Reshaping an antibody against a YlmC/YmxH family sporulation protein

The starting design is an antibody Fv set against a YlmC/YmxH family sporulation protein from Eubacteriales. All structures and binding outcomes here are computed, and none has been checked by experiment.

Target: MRFWELSNKDVINCKNGHRLGCVGDLEIDVCKLCITDFYVPTGGKYCGCLGKKSEYKIPVGAVIRIGVDSILVDIDEKKCLVK

Starting design: VH: QVQLVQSGGEVKKPGASVKVSCKASGYTSKSYFISWVRQAPGQGLEWMGWILVDFGVTNYEQKFQGRVTMTTDTSTGTAYMELRSLTSDDTAVYYCAREPPSAPSYFDDDDSDVWGQGTTVTVSS VL: DIQLTQSPDSLAVSLGERATINCKSSQSVYYESYEVDFLAWYQQKPGQPPKLLIYWGKHRASGVPDRFSGSGSGTDFTLTISSLQAEDVAVYYCQQDDDSGRTFGGGTKVDIK

Structure prediction before any mutation:
């Protein structure tokens, strides 16, 4: 799967049904050559627009399923919010 | 235009189960979920849970844990709510609703909610 | 768990006068990430399903008349009908969502005096 395709899916928190946005960035462990986290920007109509102030850092272990249109996660949104 | 059409009213005896269907017709957005809400005669609205239609993932209100099962049949676009071990306290109108897109999302242009017509369930001996 | 307490339980208002309905949350419903309160107002007319009026504390849903307005933030919210019309006779509910699900207030019945 290309990152572009992943980044076009809606991230949905199964805990509360909230649509958090789209994946805008990845954290990579370069030693293990693996993805460790997804970053989902907050604010505005466009992901990462208008002086991004915060984002959700979502560990890949919190991903439940990657579907055709959506990525289902199970997170505590307040604990995943980073500035 | 999305419409939610529910199955018809039912009369049940205590201890029985009821299964209410909710079919979406017309245009639907991608990824959505259906809430189930009930209303006893002369009482307020009571949220029972929701199901995320595309994944079949559910969240039940604590009061209904163990008595309710929400399912979806993706081939027909139909959601179901089954309530077991009925008592007279379960006499109510049961609604399905597509959650308003205005809960936290900025990405859905439709800010209208959609409700089924309601299904009356009467539990009497 | 978040509890919503509405007041009053019922309200009688003359046609054309202001109706004011309060909703108090046991915890803040403010969502810092989006800078909005996750509080909605629903109208339910006799014999009908509920209908969304207000979301995010103060944003009117499509097709809702300007006489309906929401205000407040955090834990204290108000629905105002600036000039009551005959078709506004209904029960009004506030609603929030959080990680444990959805909660409705107990409802406020609005009648014509």
């Amino acid at each position: 799967m290309r990152f572009w395709e992943l980044s076009n899916k809606d991230v949905i928190n199964c805990k509360n049904g909230h649509r958090l946005g789209c994946v805008g960035d990845l954290e990579i462990d370069v030693c293990k050559l693996c993805i460790t986290d997804f970053y989902v920007p907050t604010g505005g109509k466009y992901c990462g627009c208008l002086g991004k102030k915060s984002e959700y850092k979502i560990p890949v272990g919190a991903v439940i399923r990657i579907g055709v249109d959506s990525i289902l996660v199970d997170i505590d949104e307040k604990k995943c919010l980073v500035k | 235009q999305v419409q939610l059409v529910q199955s018809g009213g039912e009369v049940k005896k205590p201890g029985a189960s009821v299964k209410v269907s909710c079919k979406a017709s017309g245009y639907t957005s991608k990824s959505y979920f259906i809430s189930w809400v009930r209303q006893a005669p002369g009482q307020g609205l009571e949220w029972m849970g929701w199901i995320l239609v595309d994944f079949g993932v559910t969240n039940y209100e604590q009061k209904f844990q163990g008595r309710v099962t929400m399912t979806t049949d993706t081939s027909t676009g139909t959601a179901y709510m089954e309530l077991r071990s009925l008592t007279s306290d379960d006499t109510a109108v049961y609604y399905c609703a597509r959650e308003p897109p205005s809960a936290p999302s900025y990405f859905d242009d439709d800010d209208s909610d959609v409700w089924g017509q309601g299904t009356t369930v009467t539990v009497s001996s | 768990d978040i509890q919503l307490t509405q007041s009053p339980d019922s309200l009688a208002v003359s046609l054309g006068e202001r109706a004011t309905i309060n909703c108090k949350s046991s915890q803040s419903v403010y969502y810092e990430s989006y800078e909005v309160d996750f509080l909605a107002w629903y109208q339910q007319k006799p014999g009908q399903p509920p209908k969304l009026l207000i979301y995010w504390g103060k944003h009117r849903a499509s097709g809702v008349p300007d006489r309906f307005s929401g205000s407040g933030s955090g834990t204290d919210f108000t629905l105002t009908i600036s000039s009551l019309q005959a078709e506004d006779v209904a029960v009004y509910y506030c609603q929030q969502d959080d990680d444990s699900g959805r909660t409705f207030g107990g409802g406020t019945k609005v009648d014509i005096k």

Residues are numbered sequentially along each chain; the antibody's are marked heavy or light, and the rest are the target's. Heavy CDR-H2 rests on I12 and the stretch from R65 to L72, while CDR-H3 lies by R19 and K45. Light CDR-L1 reaches H18, Y56 and K83, and CDR-L3 meets K15, N16 and H18. This design is the current lead until another improves on it.

1. Light Y34, in CDR-L1, hydrogen-bonds to the L20 backbone. What affinity change is expected from Y34F? None to speak of. Phenylalanine loses the bond and only grazes Y56, suggesting that the hydroxyl adds little. The current lead stays.

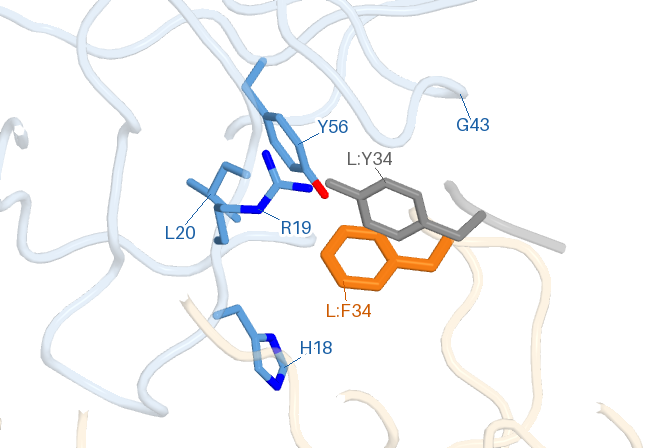
Light Y34F near target L20 and Y56, with the old side chain gray, the new one orange and target residues blue. Each close-up shows one of several predicted models, with close polar atoms joined by dashes; the discussion ignores those that don't recur across predictions.

2. Heavy F33 rests on G17, heavy P104 has no lasting contact, and light Y31 leans on H18. With heavy F33V, heavy P104V and light Y31D, is binding predicted to be tighter? No, about as tight, so none is kept. Heavy V33 still meets G17, heavy V104 brushes G43, and light D31 loses touch. A new hydrogen bond from heavy D54 to S70 may offset that loss.

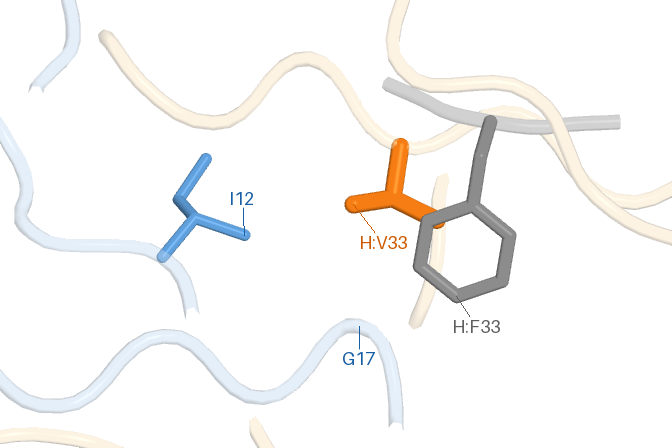
Heavy F33V beside target I12 and G17.

3. Heavy D54, in CDR-H2, has no steady partner in the current lead. Is D54E likely to improve, impair or maintain modelled binding? It likely improves it, and is carried forward. Glutamate lies against G67 and D69, hydrogen-bonding to the backbone of V68, D69 and S70 and to the S70 side chain. Its extra methylene probably brings the carboxylate within reach of the loop's amides, outweighing repulsion from D69.

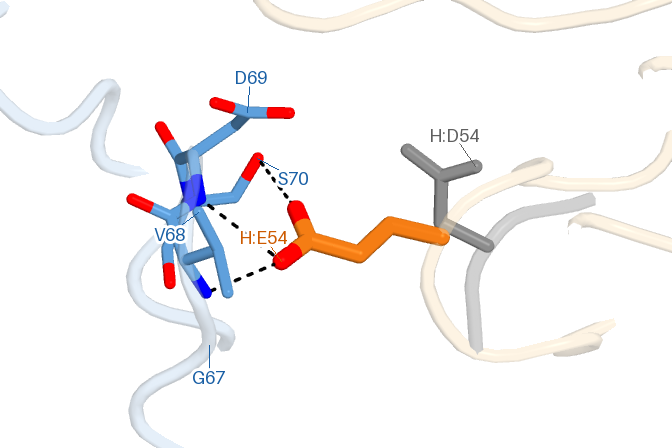
Heavy D54E with target G67, V68, D69 and S70.

4. Light Y34 now sits against Y56. Is Y34L predicted to be affinity-enhancing, affinity-reducing or neutral? Neutral, and it is set aside. Leucine settles against T42 instead, apparently trading one modest contact for another.

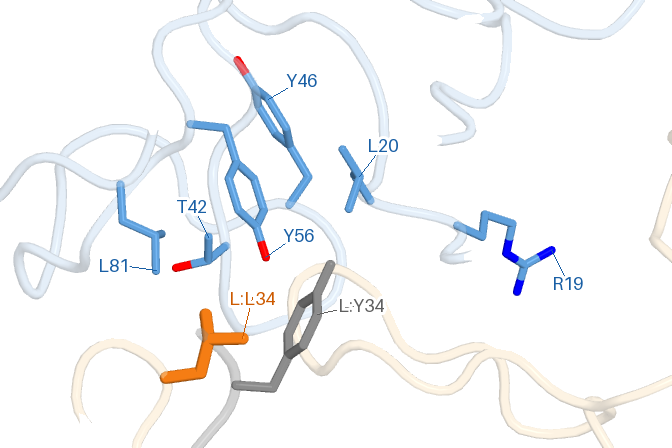
Light Y34L among target L20, T42 and Y56.

5. Heavy L52, in CDR-H2, touches I12. What is the predicted effect of L52F on binding? Positive. The pose shifts, and the ring spans I12, S70 and L72, while heavy F55 gains I66. A broader side chain seems to cover this largely nonpolar strand surface better. This design becomes the current lead.

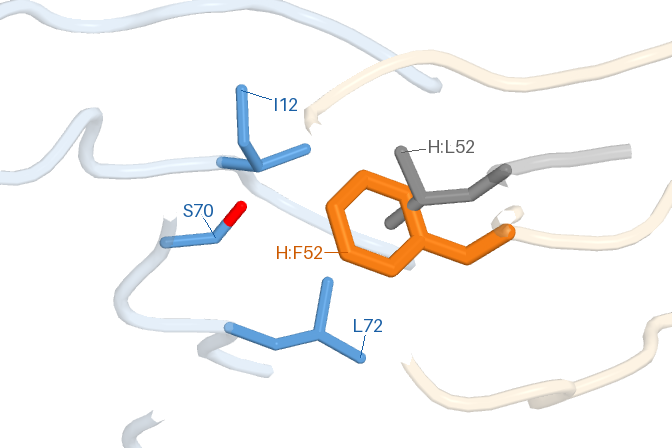
Heavy L52F against target I12, S70 and L72.

6. Nearby, heavy F55 covers R65, I66, G67, S70 and L72. Does computed binding rise after F55G? No, it falls. Glycine keeps only a faint touch on R65. The ring's broad coverage probably matters, and contacts regained by the light chain do not make up for it. Phenylalanine stays.

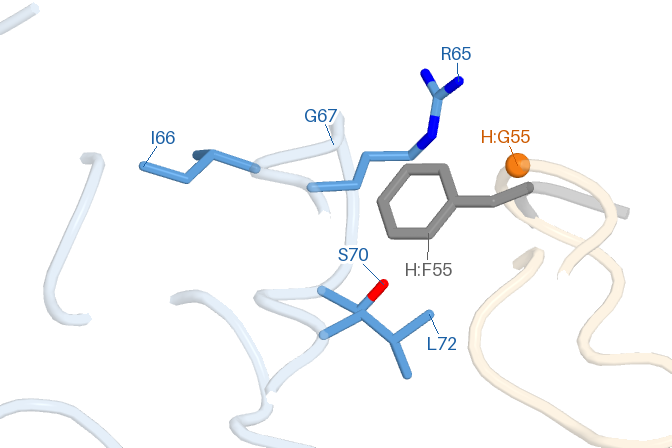
Heavy F55G by target R65, I66, G67, S70 and L72.

7. Heavy F52 contacts I12, S70 and L72, heavy P104 grazes C47, and light Y34 hydrogen-bonds to Y56 and E77. What affinity change is expected from heavy F52W, heavy P104K and light Y34F together? A large decrease, and all are dropped. The pose moves: heavy W52 loses S70, heavy K104 finds no partner, light F34 meets R19 and L20, and heavy CDR-H1 loses bonds to D10 and D69. Tryptophan may be too bulky, but no single replacement can be blamed.

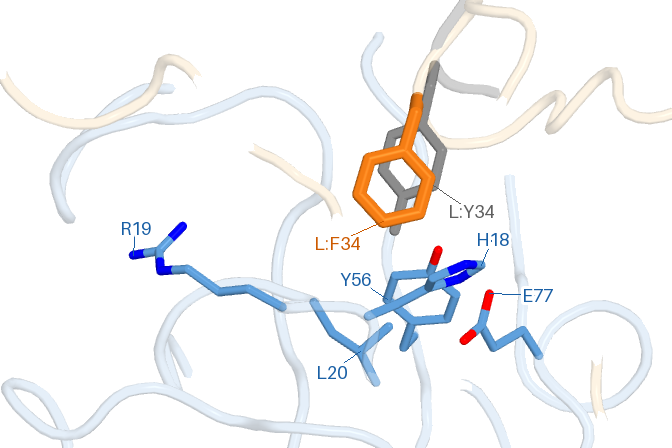
Light Y34F near target R19, L20, Y56 and E77, with the old binder laid onto the new pose.

8. Heavy W50, in CDR-H2, lies over N16 and G17. Is W50H predicted to bind more tightly than the current lead? No, less tightly. Histidine scarcely reaches G17, and CDR-H3 loses contacts too. Glycine leaves the target's backbone exposed, and the larger indole probably covers it better. Tryptophan is retained.

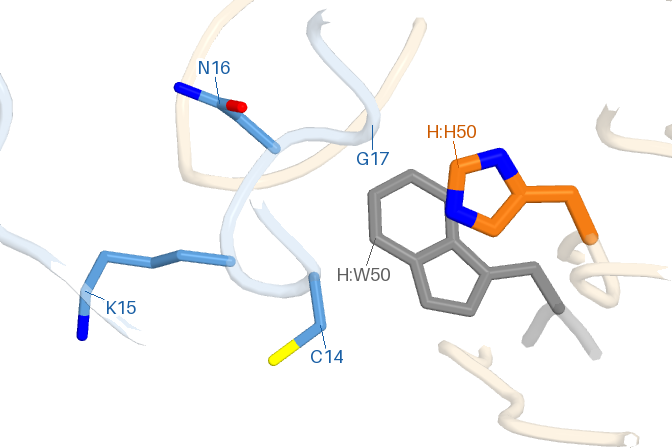
Heavy W50H beside target N16 and G17.

9. Heavy F107 touches Y46, heavy D109 has no stable contact, and light Y34 bonds to Y56 and E77. Would heavy F107Q, heavy D109Y and light Y34N improve, impair or maintain predicted binding? They likely maintain it, and are not kept. Heavy Q107 skims R19, heavy Y109 stays unengaged, and light N34 skims Y56. New contacts from light Y31 and light S33 may compensate.

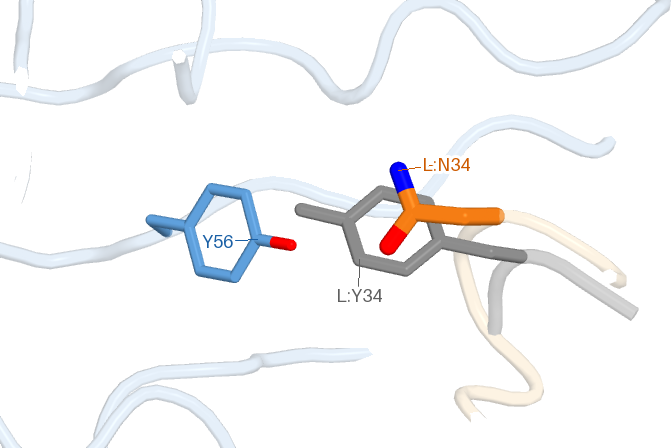
Light Y34N near target Y56, with the old binder laid onto the new pose.

10. Light D98, in CDR-L3, only brushes N16. How does D98Y classify in the prediction? As affinity-enhancing, giving a new current lead. The pose shifts, the backbone of light Y98 hydrogen-bonds to H18, and light Y31 engages H18 and E77. Since the new bond at position 98 uses the main chain, the benefit may come from reseating the loops more than from the ring itself.

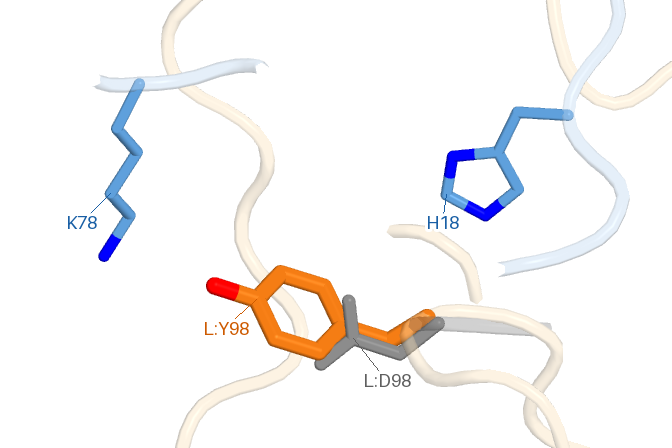
Light D98Y with target H18 and K78, with the old binder laid onto the new pose.

11. Heavy K30, in CDR-H1, bonds to D69 through its backbone. What is the modelled effect of K30R? Neutral. Arginine keeps the positive charge and the same bond, which needs no particular side chain. Lysine remains.

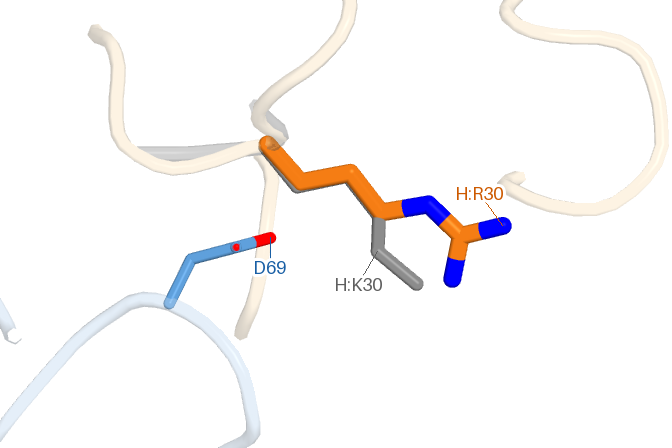
Heavy K30R beside target D69.

12. Heavy S31 hydrogen-bonds to D10 and S70 and nestles against D69. Does predicted binding rise after S31R? No, it falls, so serine stays. Arginine forms a salt bridge with D10 and touches I12, but the pose shifts, and heavy K30 and heavy E54 lose contacts with D69. The long side chain seems to disturb a snug polar site by more than the salt bridge repays.

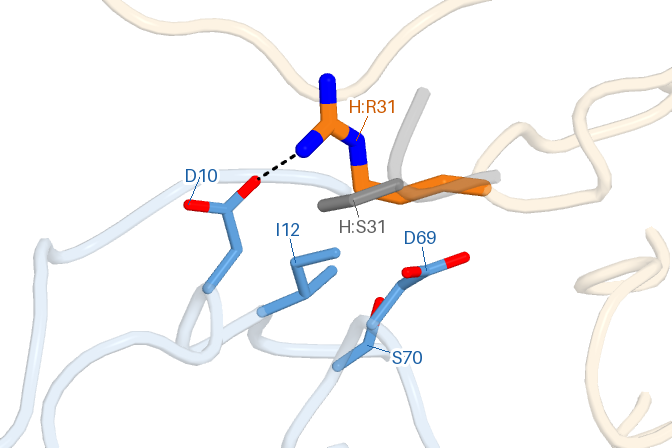
Heavy S31R among target D10, I12, D69 and S70.

13. Heavy A103, in CDR-H3, just reaches R19. What affinity change is expected from A103G? Essentially none, and it is passed over. Glycine grazes H18 and R19, while heavy S102 gains a backbone bond to R19. The methyl group apparently contributes little.

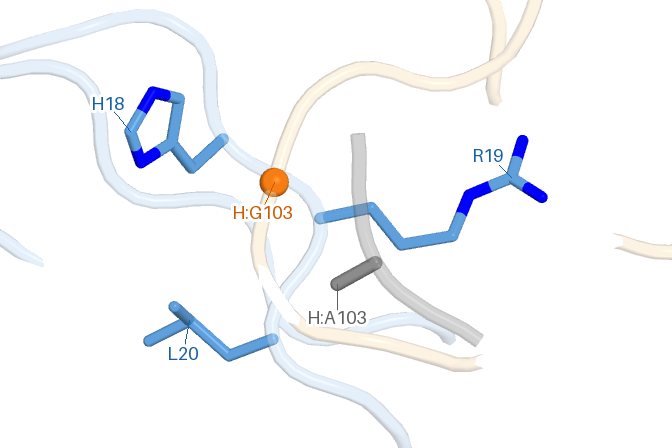
Heavy A103G near target H18, R19 and L20.

14. Heavy F33, in CDR-H1, now lies against I12 and G17. Is F33Y predicted to bind more tightly? No, less tightly, and it is dropped. Tyrosine keeps both contacts and hydrogen-bonds to the G17 backbone, but light R102 loses its own bond there. The hydroxyl may be displacing a better partner.

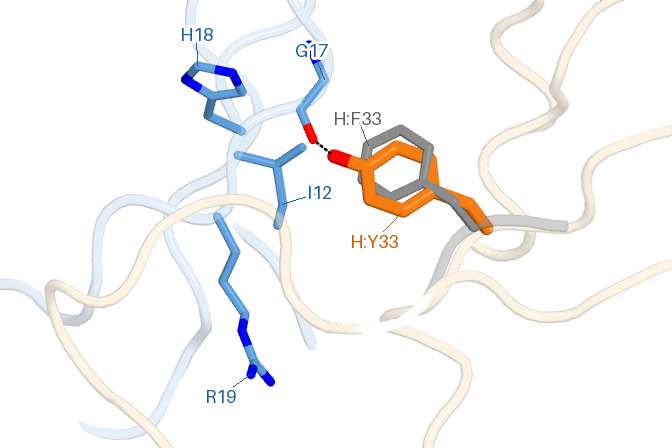
Heavy F33Y with target I12, G17, H18 and R19.

15. Heavy A103 grazes R19, heavy Y106 touches C22, and light S33 bonds to Y56. Should heavy A103T, heavy Y106P and light S33G improve, impair or maintain computed binding? They likely improve it, and all enter the current lead. Heavy T103 hydrogen-bonds to both the backbone and side chain of R19, heavy P106 brushes R19 and K45, and the backbone of light G33 bonds to T42. Threonine supplies a hydroxyl, proline may stiffen CDR-H3, and glycine may let CDR-L1 bend closer, though their shares cannot be separated.

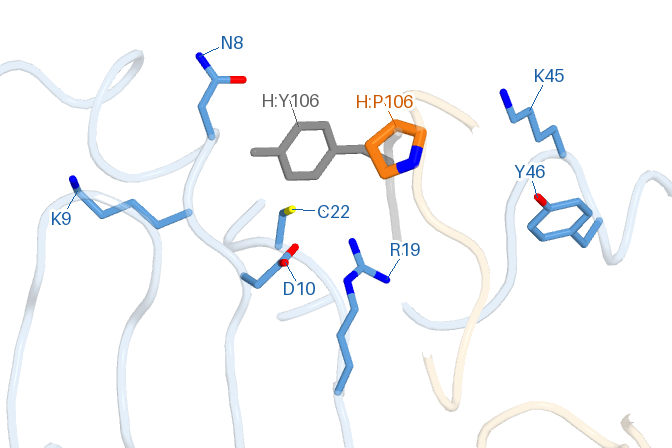
Heavy Y106P near target R19, C22 and K45.

16. Light R102, in CDR-L3, hydrogen-bonds to the backbone of N16 and G17. Is R102W predicted to be affinity-enhancing, affinity-reducing or neutral? Affinity-reducing. Tryptophan makes no lasting contact, and heavy S102 and heavy T103 lose bonds to R19. Arginine's reach and multiple donors probably suit these backbone carbonyls, and it is retained.

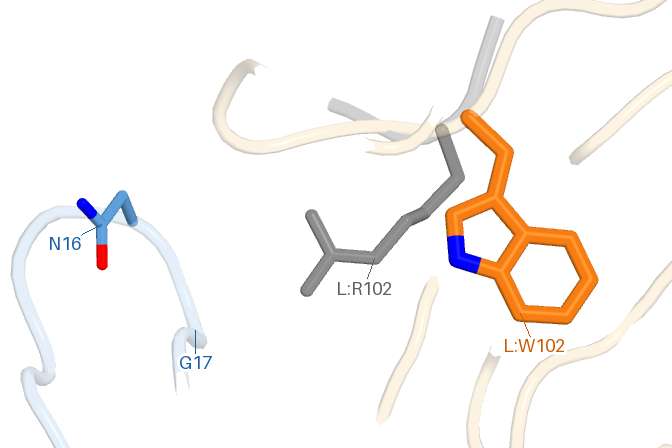
Light R102W beside target N16 and G17.

17. Light Y31, in CDR-L1, rests on H18 and hydrogen-bonds to Y56 and E77. What is the predicted effect of Y31T? Neutral, leaving the current lead in place. Threonine only skims Y56, and light E32 loses its salt bridge with K83. Light Y34 picks up Y56, but the contacts do not explain why the losses cost so little.

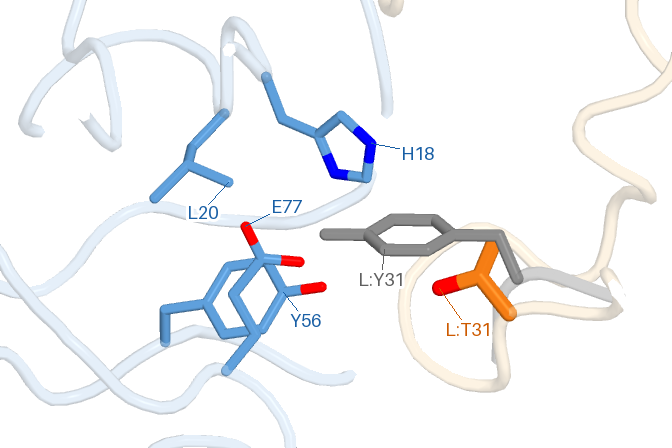
Light Y31T among target H18, Y56 and E77.

18. Heavy K30 bonds to D69, heavy P101 grazes R19, and light Y34 bonds to the L20 backbone while lying against L20, T42 and G43. Does modelled binding rise with heavy K30R, heavy P101M and light Y34F? No, it stays flat, and none is kept. Heavy R30 holds the backbone bond, heavy M101 finds no partner, and light F34 preserves the packing. The tyrosine hydroxyl again appears dispensable.

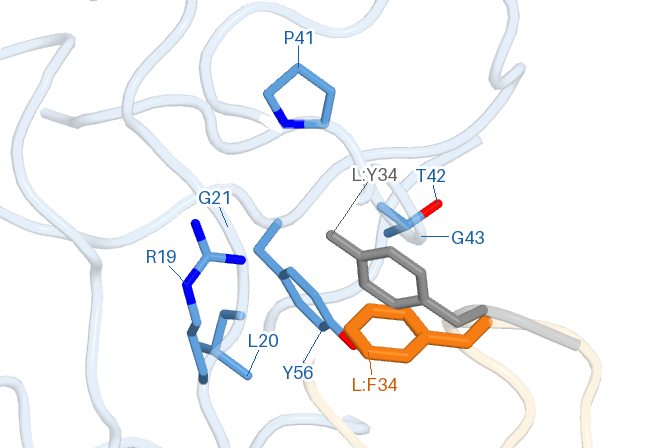
Light Y34F with target L20, T42 and G43.

The best overall is design 15, which carries heavy L52F, D54E, A103T and Y106P with light S33G and D98Y. Its interface is modelled with confidence, and it is predicted to bind far better than the start.

Final design: VH: QVQLVQSGGEVKKPGASVKVSCKASGYTSKSYFISWVRQAPGQGLEWMGWIFVEFGVTNYEQKFQGRVTMTTDTSTGTAYMELRSLTSDDTAVYYCAREPPSTPSPFDDDDSDVWGQGTTVTVSS VL: DIQLTQSPDSLAVSLGERATINCKSSQSVYYEGYEVDFLAWYQQKPGQPPKLLIYWGKHRASGVPDRFSGSGSGTDFTLTISSLQAEDVAVYYCQQDYDSGRTFGGGTKVDIK

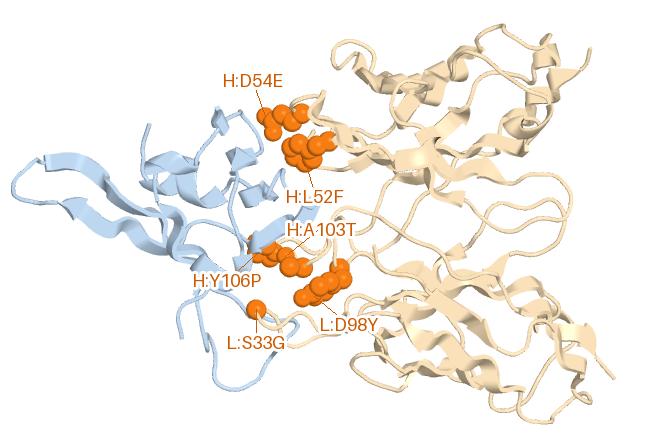
The final complex, with the target pale blue, the binder pale orange and side chains that differ from the start as orange spheres.

What does this target want from a binder? The predictions favor aromatic cover over its strands: phenylalanine at heavy 52 and 55 across I12 and the R65 to L72 surface, and tryptophan at heavy 50 over G17. They also favor polar groups that reach its backbone, namely glutamate at heavy 54 for V68 to S70 and arginine at light 102 for N16 and G17, along with a small serine at heavy 31 between D10 and S70. Tyrosine at light 98 helps, as do threonine at heavy 103, proline at heavy 106 and glycine at light 33, taken as a set.

Light 31 and 34 appear tolerant, and heavy 30 accepts lysine or arginine. The predictions argue against shrinking heavy 50 or 55, placing arginine at heavy 31, adding a hydroxyl to heavy F33, or trading light R102 for tryptophan. A new hydrogen bond or salt bridge can be a poor bargain when it unsettles the contacts around it.